Student: There is a methionine amid the helical part of this site. What protein does it belong to?

Tutor: A PAS domain-containing protein from the Bacteroidota/Chlorobiota group. Its complexes with our minibinder are computed, as are all effects on binding, and none has been tested experimentally.

Student: Here is the target sequence: MTTPTPSVSIPDFGSASKSESPHVPVLTLDREGTIQDSNEPARRALEYSSEDSIDPCFFSHVHGRNLQRVMRDLAHMVSHRKQRARWLLRLRTGNGRWRWYRAVARNHLDHSSATIQVHLRPL

And the starting binder: DEEEEEDEEEIEIILLLLEQIEKLEKEEESEESKIDAVLEKIDKVADTVPDRRSRKLFKPVFRLMVRLAEKIKKKKEKKKKKKKKQ

Backbone model:
């Protein structure tokens, strides 16, 4: 009558250790340059309030002098010719000003999420 | 919602850029040369048009660049397979 109680060990998914609360600002892009997600540090680094929306077009935030390099590097990531890019970018913030950032884009398009992750550090 | 009359001018400039890029895609030059030409046109537009909301219109340009880069990759993969047959 009594079934044996199975051990309540939940498999520890490796993805559970995925740095759930990274303090590093991260923007997550799809293969078209659309921002699919931004973490809270990224919103603060880009000077957006919790009520503001971030325009999902990454290119709209990039200063014109940086746009050529960004588009070239991202296009090569999408074509699987490039895995990482480092940029010194001016981005337009939510306060409407231009600010310098160090950026590292990492190509995760071959991952299940199919994304490009851009780590930002304001200068 | 704010109206921005200058957006119409910037949109027209970007639409002309897209037309030039469509003509460029049809040329018989290499995909690498086409990518370089697209980047040069983007740079000139970015220098003459202030940073504006109309920059969202660069997405079609980016799609073209991705298509060209994918063609380059496919050609290199075919060359690698041909060399392995040796």
């Amino acid at each position: 009558m009594t079934t044996p109680t199975p051990s309540v060990s939940i498999p520890d998914f490796g993805s559970a250790s995925k740095s759930e609360s990274p303090h590093v600002p991260v923007l997550t892009l799809d293969r078209e340059g659309t921002i699919q997600d931004s973490n809270e540090p990224a919103r603060r680094a880009l000077e957006y309030s919790s009520e503001d929306s971030i325009d999902p077009c990454f290119f709209s935030h990039v200063h014109g002098r940086n746009l050529q390099r960004v588009m070239r590097d991202l296009a090569h990531m999408v074509s699987h010719r490039k895995q990482r890019a480092r940029w010194l970018l001016r981005l337009r913030t939510g306060n409407g000003r231009w600010r310098w950032y160090r950026a590292v884009a990492r190509n995760h398009l071959d991952h299940s999420s199919a994304t490009i992750q851009v780590h930002l550090r304001p200068l | 919602d704010e109206e921005e009359e200058e957006d119409e001018e910037e949109i027209e400039i970007i639409l002309l850029l897209l037309e030039q890029i469509e003509k460029l895609e049809k040329e018989e030059e290499s995909e690498e040369s086409k990518i370089d030409a697209v980047l040069e046109k983007i740079d000139k537009v970015a220098d003459t048009v202030p940073d504006r909301r109309s920059r969202k219109l660069f997405k079609p340009v980016f799609r073209l660049m991705v298509r060209l880069a994918e063609k380059i990759k496919k050609k290199k993969e075919k060359k690698k397979k041909k060399k392995k047959k040796q």

How do they meet?

Tutor: The binder's third helix lays F58, V61, F62, M65 and V66 across that methionine, target M71, and its nonpolar neighbors. The second helix runs along target G64 to R72. Substitutions always refer to the binder, and each round is compared with the working design, the best so far.

Student: What happens with D43A and F62E?

Tutor: They are predicted to weaken binding, and the pose becomes uncertain. Binder D43 only grazes target Q68, but F62 lies against target E32, F59, M71, L74, A75 and V78. A carboxylate probably suits that mostly oily pocket poorly.

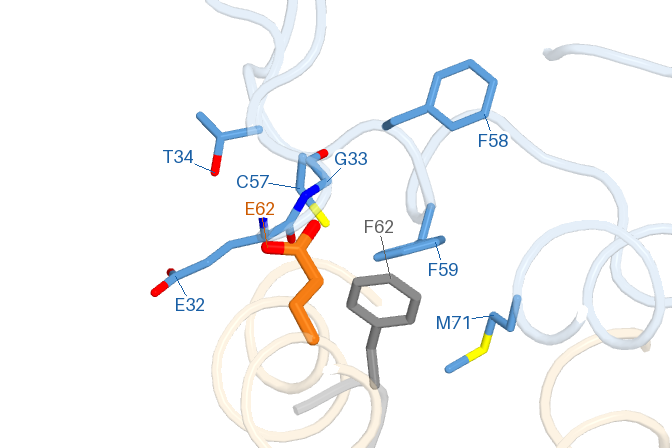
F62E overlaid on the earlier pose near target E32, F59 and M71, with the old side chain gray, the new one orange and target residues blue. In every panel, a dashed line is a polar contact in that particular model; a bond that most other predictions lack is treated as absent in the text.

Student: And R53H, K56F, F62R and M65L?

Tutor: The modelled interface deteriorates, leaving no reliable pose. Binder R53 and K56 have little or no contact to lose, while M65 touches target M71. I suspect the F62 pocket dislikes either charge, though neither round isolates that position.

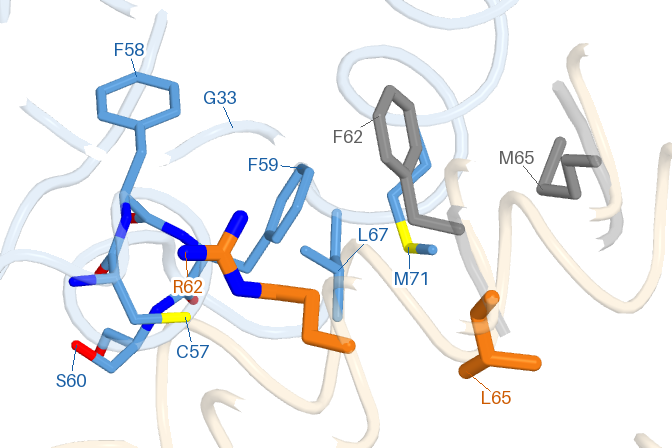
F62R and M65L overlaid on the earlier pose near target F59, L67 and M71.

Student: How about D47H, D51E, K56R and R63M?

Tutor: Predicted binding is essentially unchanged. Binder M63 rests against target E32 in place of arginine's salt bridge, suggesting that this charge pair is dispensable. Binder E51 just brushes target W98, and H47 and R56 find no lasting partner.

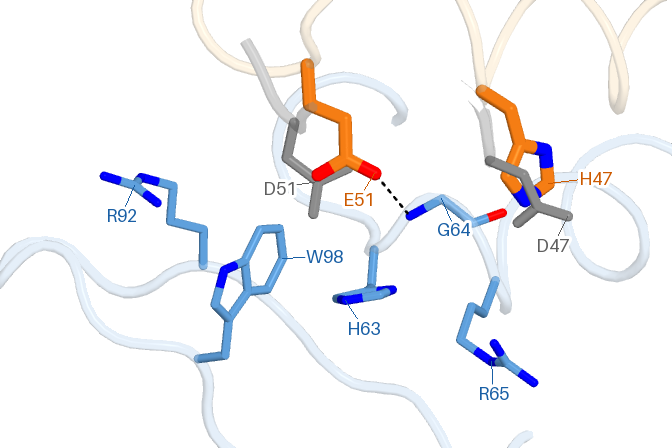
D51E and D47H near target R65, R92 and W98.

Student: What do L17M, D51S, R55K and I72K do?

Tutor: The modelled interface holds level. Binder K55 trades arginine's hydrogen bond to the target V62 backbone for a salt bridge with target D55. Binder F58 gains packing, but I42 loses some, R63 loses its salt bridge and K72 hardly reaches target R81. These shifts may cancel. Positions 17 and 51 make no stable contact.

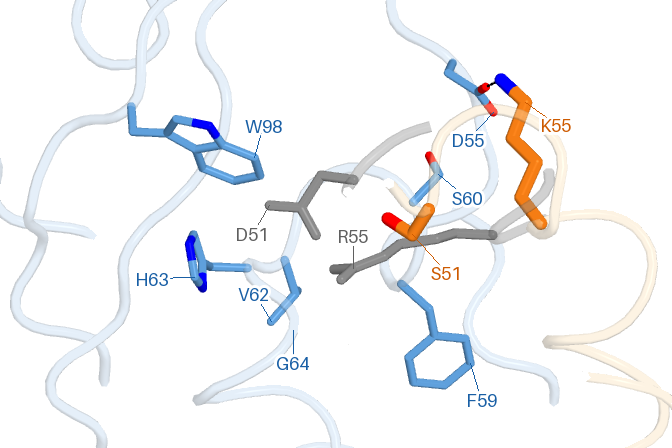
R55K and D51S near target D55, S60 and V62.

Student: Suppose we pair D51S with F58K?

Tutor: That is predicted to diminish binding, with no trustworthy pose. Binder D51 has no steady partner, whereas F58 covers target L67. Putting a charged tip against that leucine is the likelier cause.

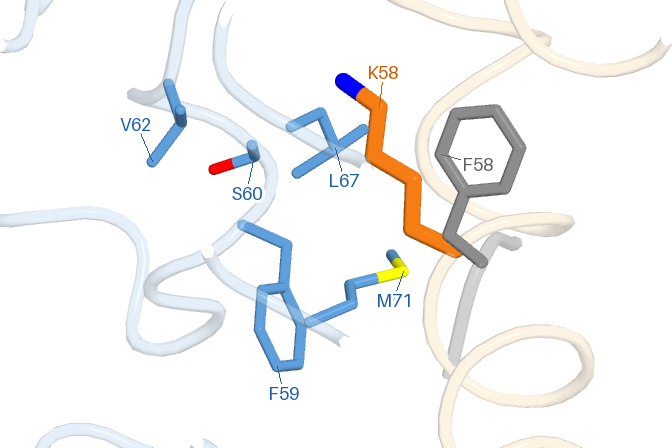
F58K near target F59, L67 and M71.

Student: What about K34A and R55K?

Tutor: The modelled interface improves, so both enter the working design. Binder K55 stays against target S60 without the hydrogen bond to V62. Binder F58 gains target C57 and S60, and K59 gains target E32, while I42 loses L67 and M71. Position 34 sits off the interface, although alanine generally favors helices. Since R55K also appears in a neutral round, the contacts don't settle the cause.

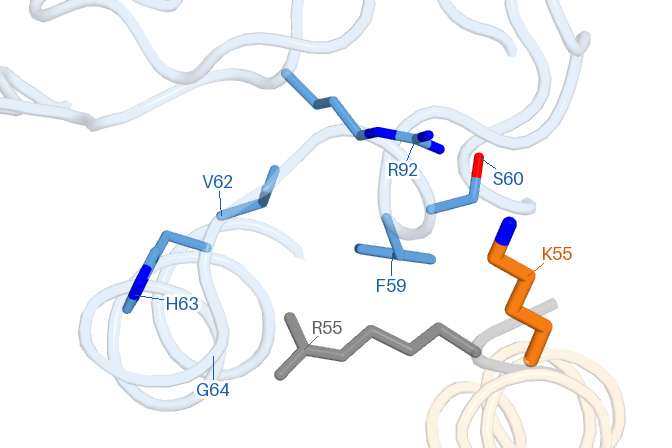
R55K near target S60, V62 and R92.

Student: And I35K with R63V?

Tutor: They are predicted to weaken binding sharply, and the placement is doubtful. Binder I35 has no steady target contact, and R63's salt bridge to target E32 seemed expendable earlier, so contacts explain little. Valine's poor fit in helices, or lysine disturbing the binder's fold, might matter.

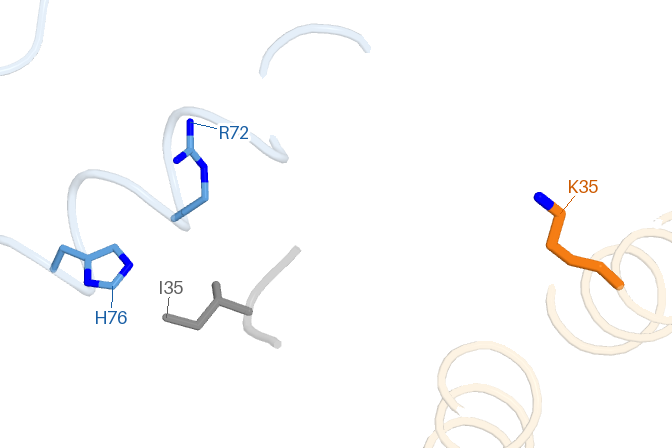
I35K overlaid on the earlier pose near target R72 and H76.

Student: How do E32Q, D36S, L39I and E70I fare?

Tutor: Predicted binding diminishes, and no dependable pose emerges. In the working design, binder D36 pairs with target R72, L39 touches Q68, E70 touches S79, and binder E32 skims H76 and R81. Removing three acids beside an arginine-rich surface may cost attraction.

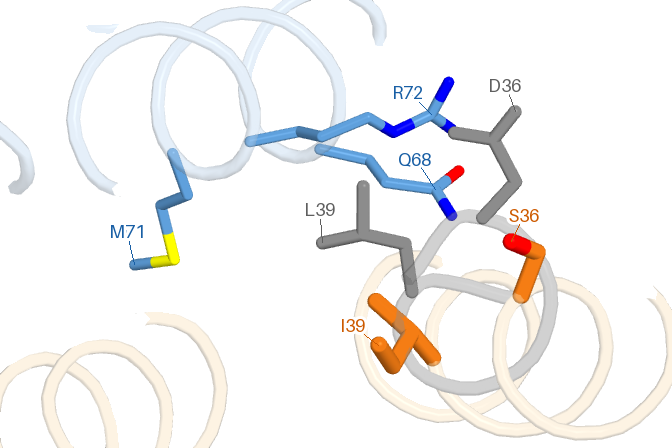
D36S and L39I near target Q68, M71 and R72.

Student: What follows from D36Y, L39I, F58M and K59P?

Tutor: The modelled interface deteriorates, with the pose unresolved. Binder F58's ring now spans target C57, F59, S60, L67 and M71, and flexible methionine may cover them less well. Proline cannot make K59's hydrogen bond to target T34 and tends to break helices. Tyrosine also removes the acid that pairs with target R72.

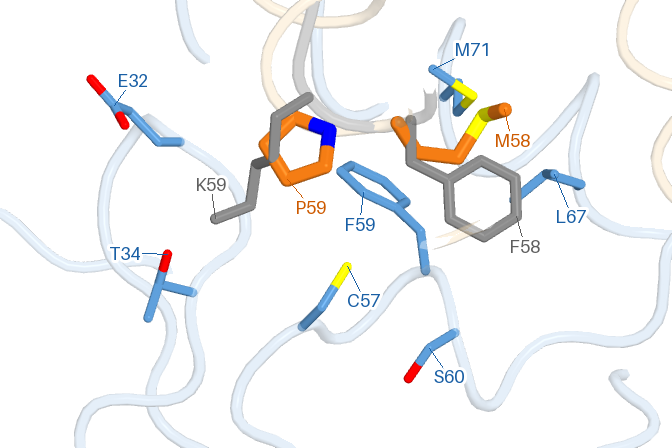
F58M and K59P near target T34, F59 and L67.

Student: And K55R with F58T?

Tutor: The pair is predicted to diminish binding greatly, without a credible pose. K55R merely restores the starting residue beside target S60, so suspicion falls on threonine, which is small and polar for the patch around target L67 and M71.

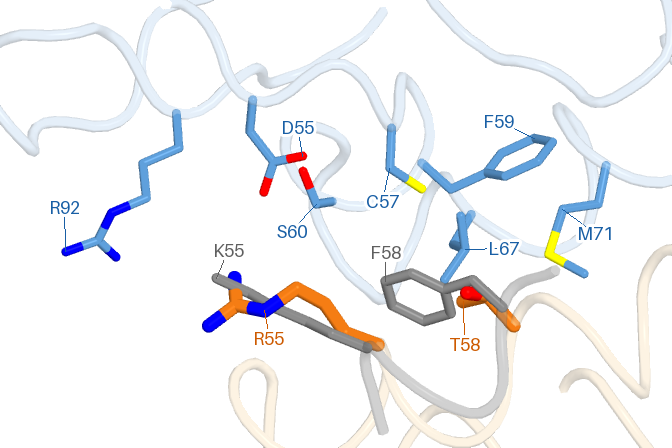
F58T and K55R near target S60, L67 and M71.

Student: What about D36E, F58Y, K59R and R63K?

Tutor: Conservative as they look, they are predicted to weaken binding. Binder Y58 keeps most of the ring's contacts but misses target C57. Binder R59 swaps the hydrogen bond to target T34 for a salt bridge with E32, while E36 and K63 lose their salt bridges. Binder F62 also slips off target V78. Preserving charge evidently need not preserve geometry.

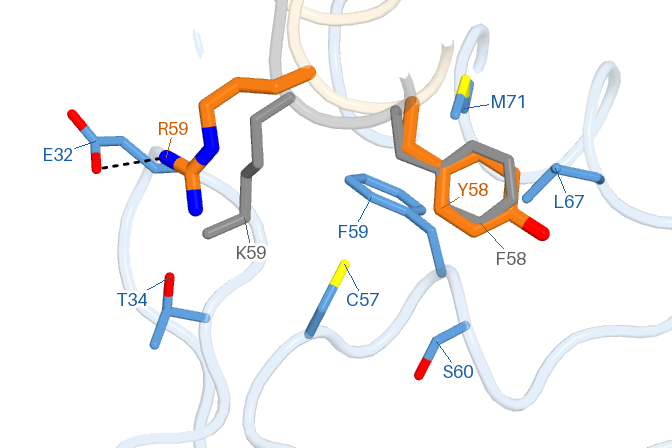
F58Y and K59R near target E32, T34 and L67.

Student: How do D51S, S54A, M65L and A69L turn out?

Tutor: They are predicted to boost binding substantially, and all four join the working design. Binder A69 touches target A75 and H76; leucine reaches S79 and H80 as well. Binder L65 keeps target M71 and exchanges R72 for A75, while S51 grazes target R92 and A54 touches nothing steadily. The pose shifts, bringing binder I42 onto target Q68 and M71 and breaking D36's salt bridge. Fuller nonpolar coverage of the target helix plausibly explains the gain, though no substitution is isolated.

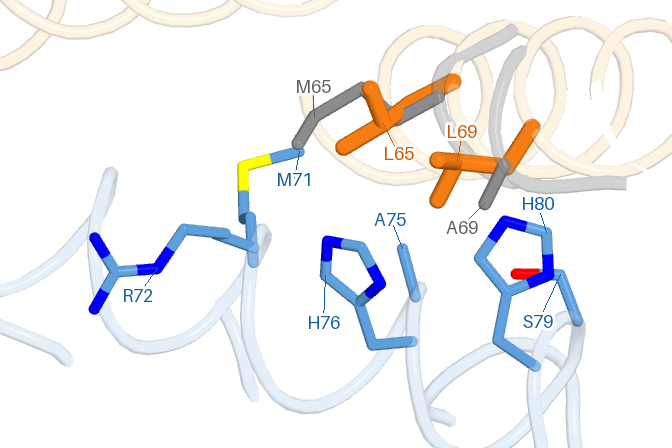
A69L and M65L near target M71, A75, H76, S79 and H80.

Student: Then L39V, K55V, F62Y and L69A?

Tutor: The modelled interface deteriorates severely, and the pose cannot be trusted. Three side chains shorten: binder L39 by target Q68 and R72, K55 by S60, and L69 by H80. Tyrosine also brings a hydroxyl to F62's largely nonpolar pocket. Any of these could contribute.

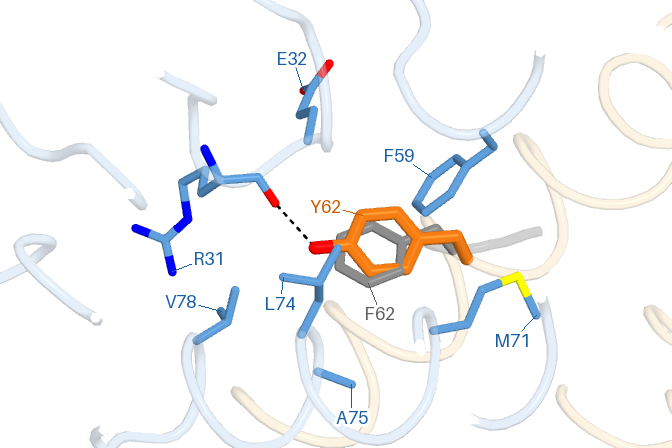
F62Y near target F59, M71, L74 and V78.

Student: What of A46L, D47P, V66I and L69I?

Tutor: Predicted binding weakens markedly. The pose moves, with binder L46 losing target G64, where a bulky residue may not fit. Proline removes binder D47's salt bridge to target R65. Binder I66 retains target A75 and V78, but I69 falls short of H80, hinting that shape matters as well as oiliness.

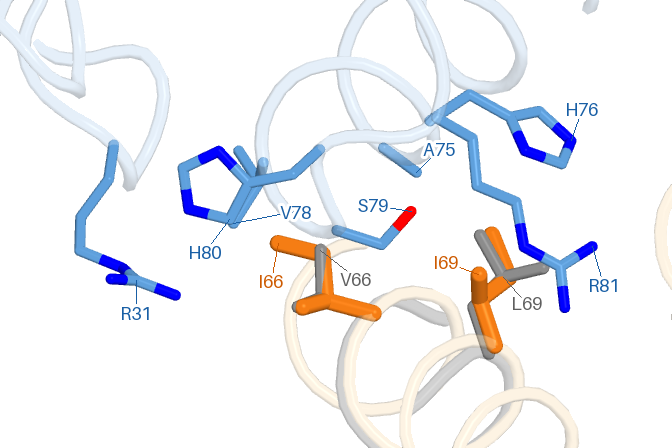
L69I and V66I near target A75, V78 and H80.

Student: And F58I with L69N?

Tutor: They are predicted to diminish binding steeply. Binder I58 touches target F59 and M71 but leaves L67. Binder N69 hydrogen-bonds to target H76 and R81 in place of leucine's broad packing. Even with new salt bridges elsewhere, polar contacts apparently fail to repay the lost nonpolar surface.

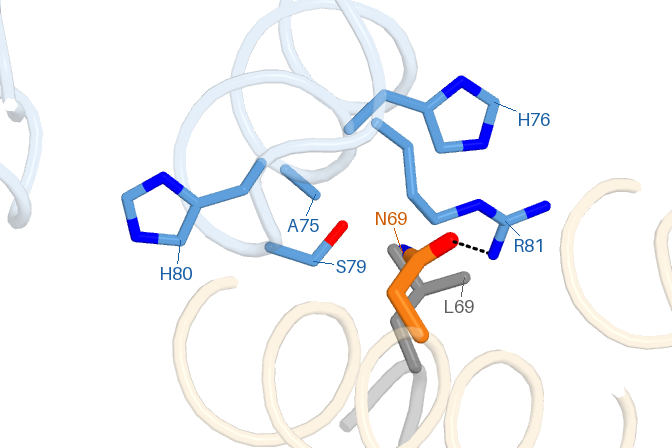
L69N near target H76, H80 and R81.

Student: What happens with A46G, F58K, V61L and E70A?

Tutor: The modelled interface deteriorates. Binder G46 scarcely meets target G64 and L67, L61 loses M71, and A70 nearly lets go of S79. Binder K58 does lie along target F59, L67 and M71, but its chain is probably a poor stand-in for a ring.

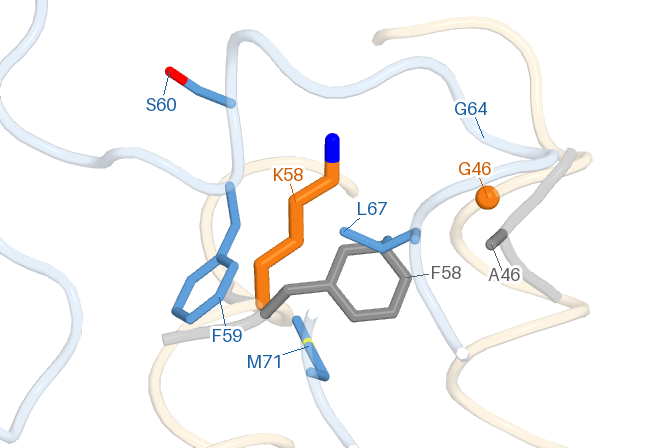
F58K and A46G near target G64, L67 and M71.

Student: How about D43S, R52F, R63Q and K73R?

Tutor: These are predicted to weaken binding. Binder S43, F52 and R73 keep their contacts, at target Q68, D55 and S60, and S79 and H80 respectively. Salt bridges vanish from binder position 63 to target E32 and from binder D47 to target R65. Losing the former was tolerated before, so the explanation is incomplete.

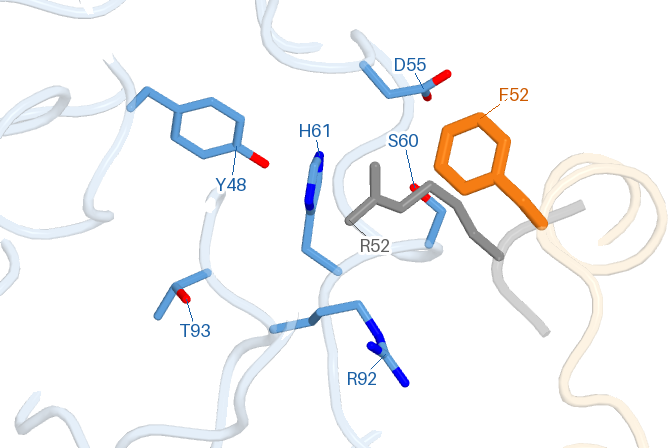
R52F near target D55, S60 and R92.

Student: And R52K with K59Y?

Tutor: Predicted binding diminishes dramatically. Binder Y59 keeps the hydrogen bond to target T34 and adds C57, but K52 loses target D55 and S60. Binder I42 also leaves target Q68 and M71 for L67. That rearrangement may contribute, though the contacts hardly account for so large a drop.

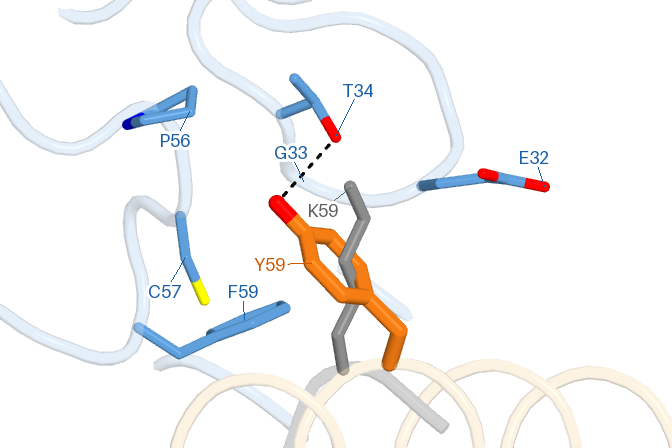
K59Y near target E32, T34 and C57.

Student: What do E32Q and P50I do?

Tutor: The modelled interface is about as good as before, and neither is kept. Binder position 32 has no steady partner either way. Loop position 50 hydrogen-bonds to target R92 through its backbone, which isoleucine can do too.

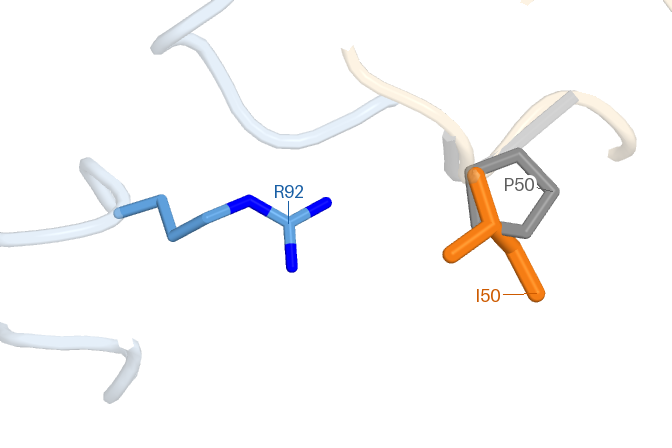
P50I near target R92.

Student: Which design comes out best overall?

Tutor: The one carrying K34A, R55K, D51S, S54A, M65L and A69L. It is predicted to bind far more strongly than the start, with a confidently modelled interface.

Its sequence is: DEEEEEDEEEIEIILLLLEQIEKLEKEEESEESAIDAVLEKIDKVADTVPSRRAKKLFKPVFRLLVRLLEKIKKKKEKKKKKKKKQ

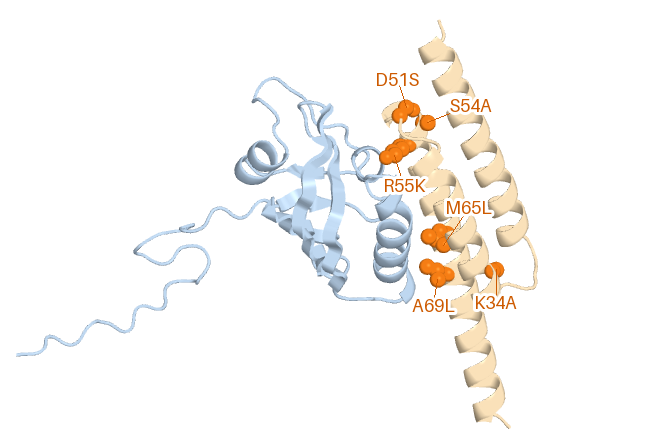
The final complex, with the target pale blue, the binder pale orange and side chains differing from the start as orange spheres.

Student: So what does this target want from a binder?

Tutor: The predictions favor a continuous nonpolar face along its helix, though grouped substitutions make each preference an inference. Binder F62 fills the pocket formed by target F59, M71, L74, A75 and V78, and F58 covers target L67 and M71. Every variant replacing either phenylalanine fares worse, even with tyrosine. Binder V61, L65 and V66 extend that face, and leucine at 69 reaches from target A75 to H80. Small A46 suits the approach to target G64.

Around the rim, the favored design pairs binder D47 with target R65, rests R52 against target D55 and S60, and hydrogen-bonds K59 to target T34. Binder positions 50 and 51 look tolerant, and 63 can take methionine. The models argue against charges at 58 or 62, smaller, polar or beta-branched residues at 69, prolines in the contacting helices, and giving up nonpolar packing for extra polar bonds.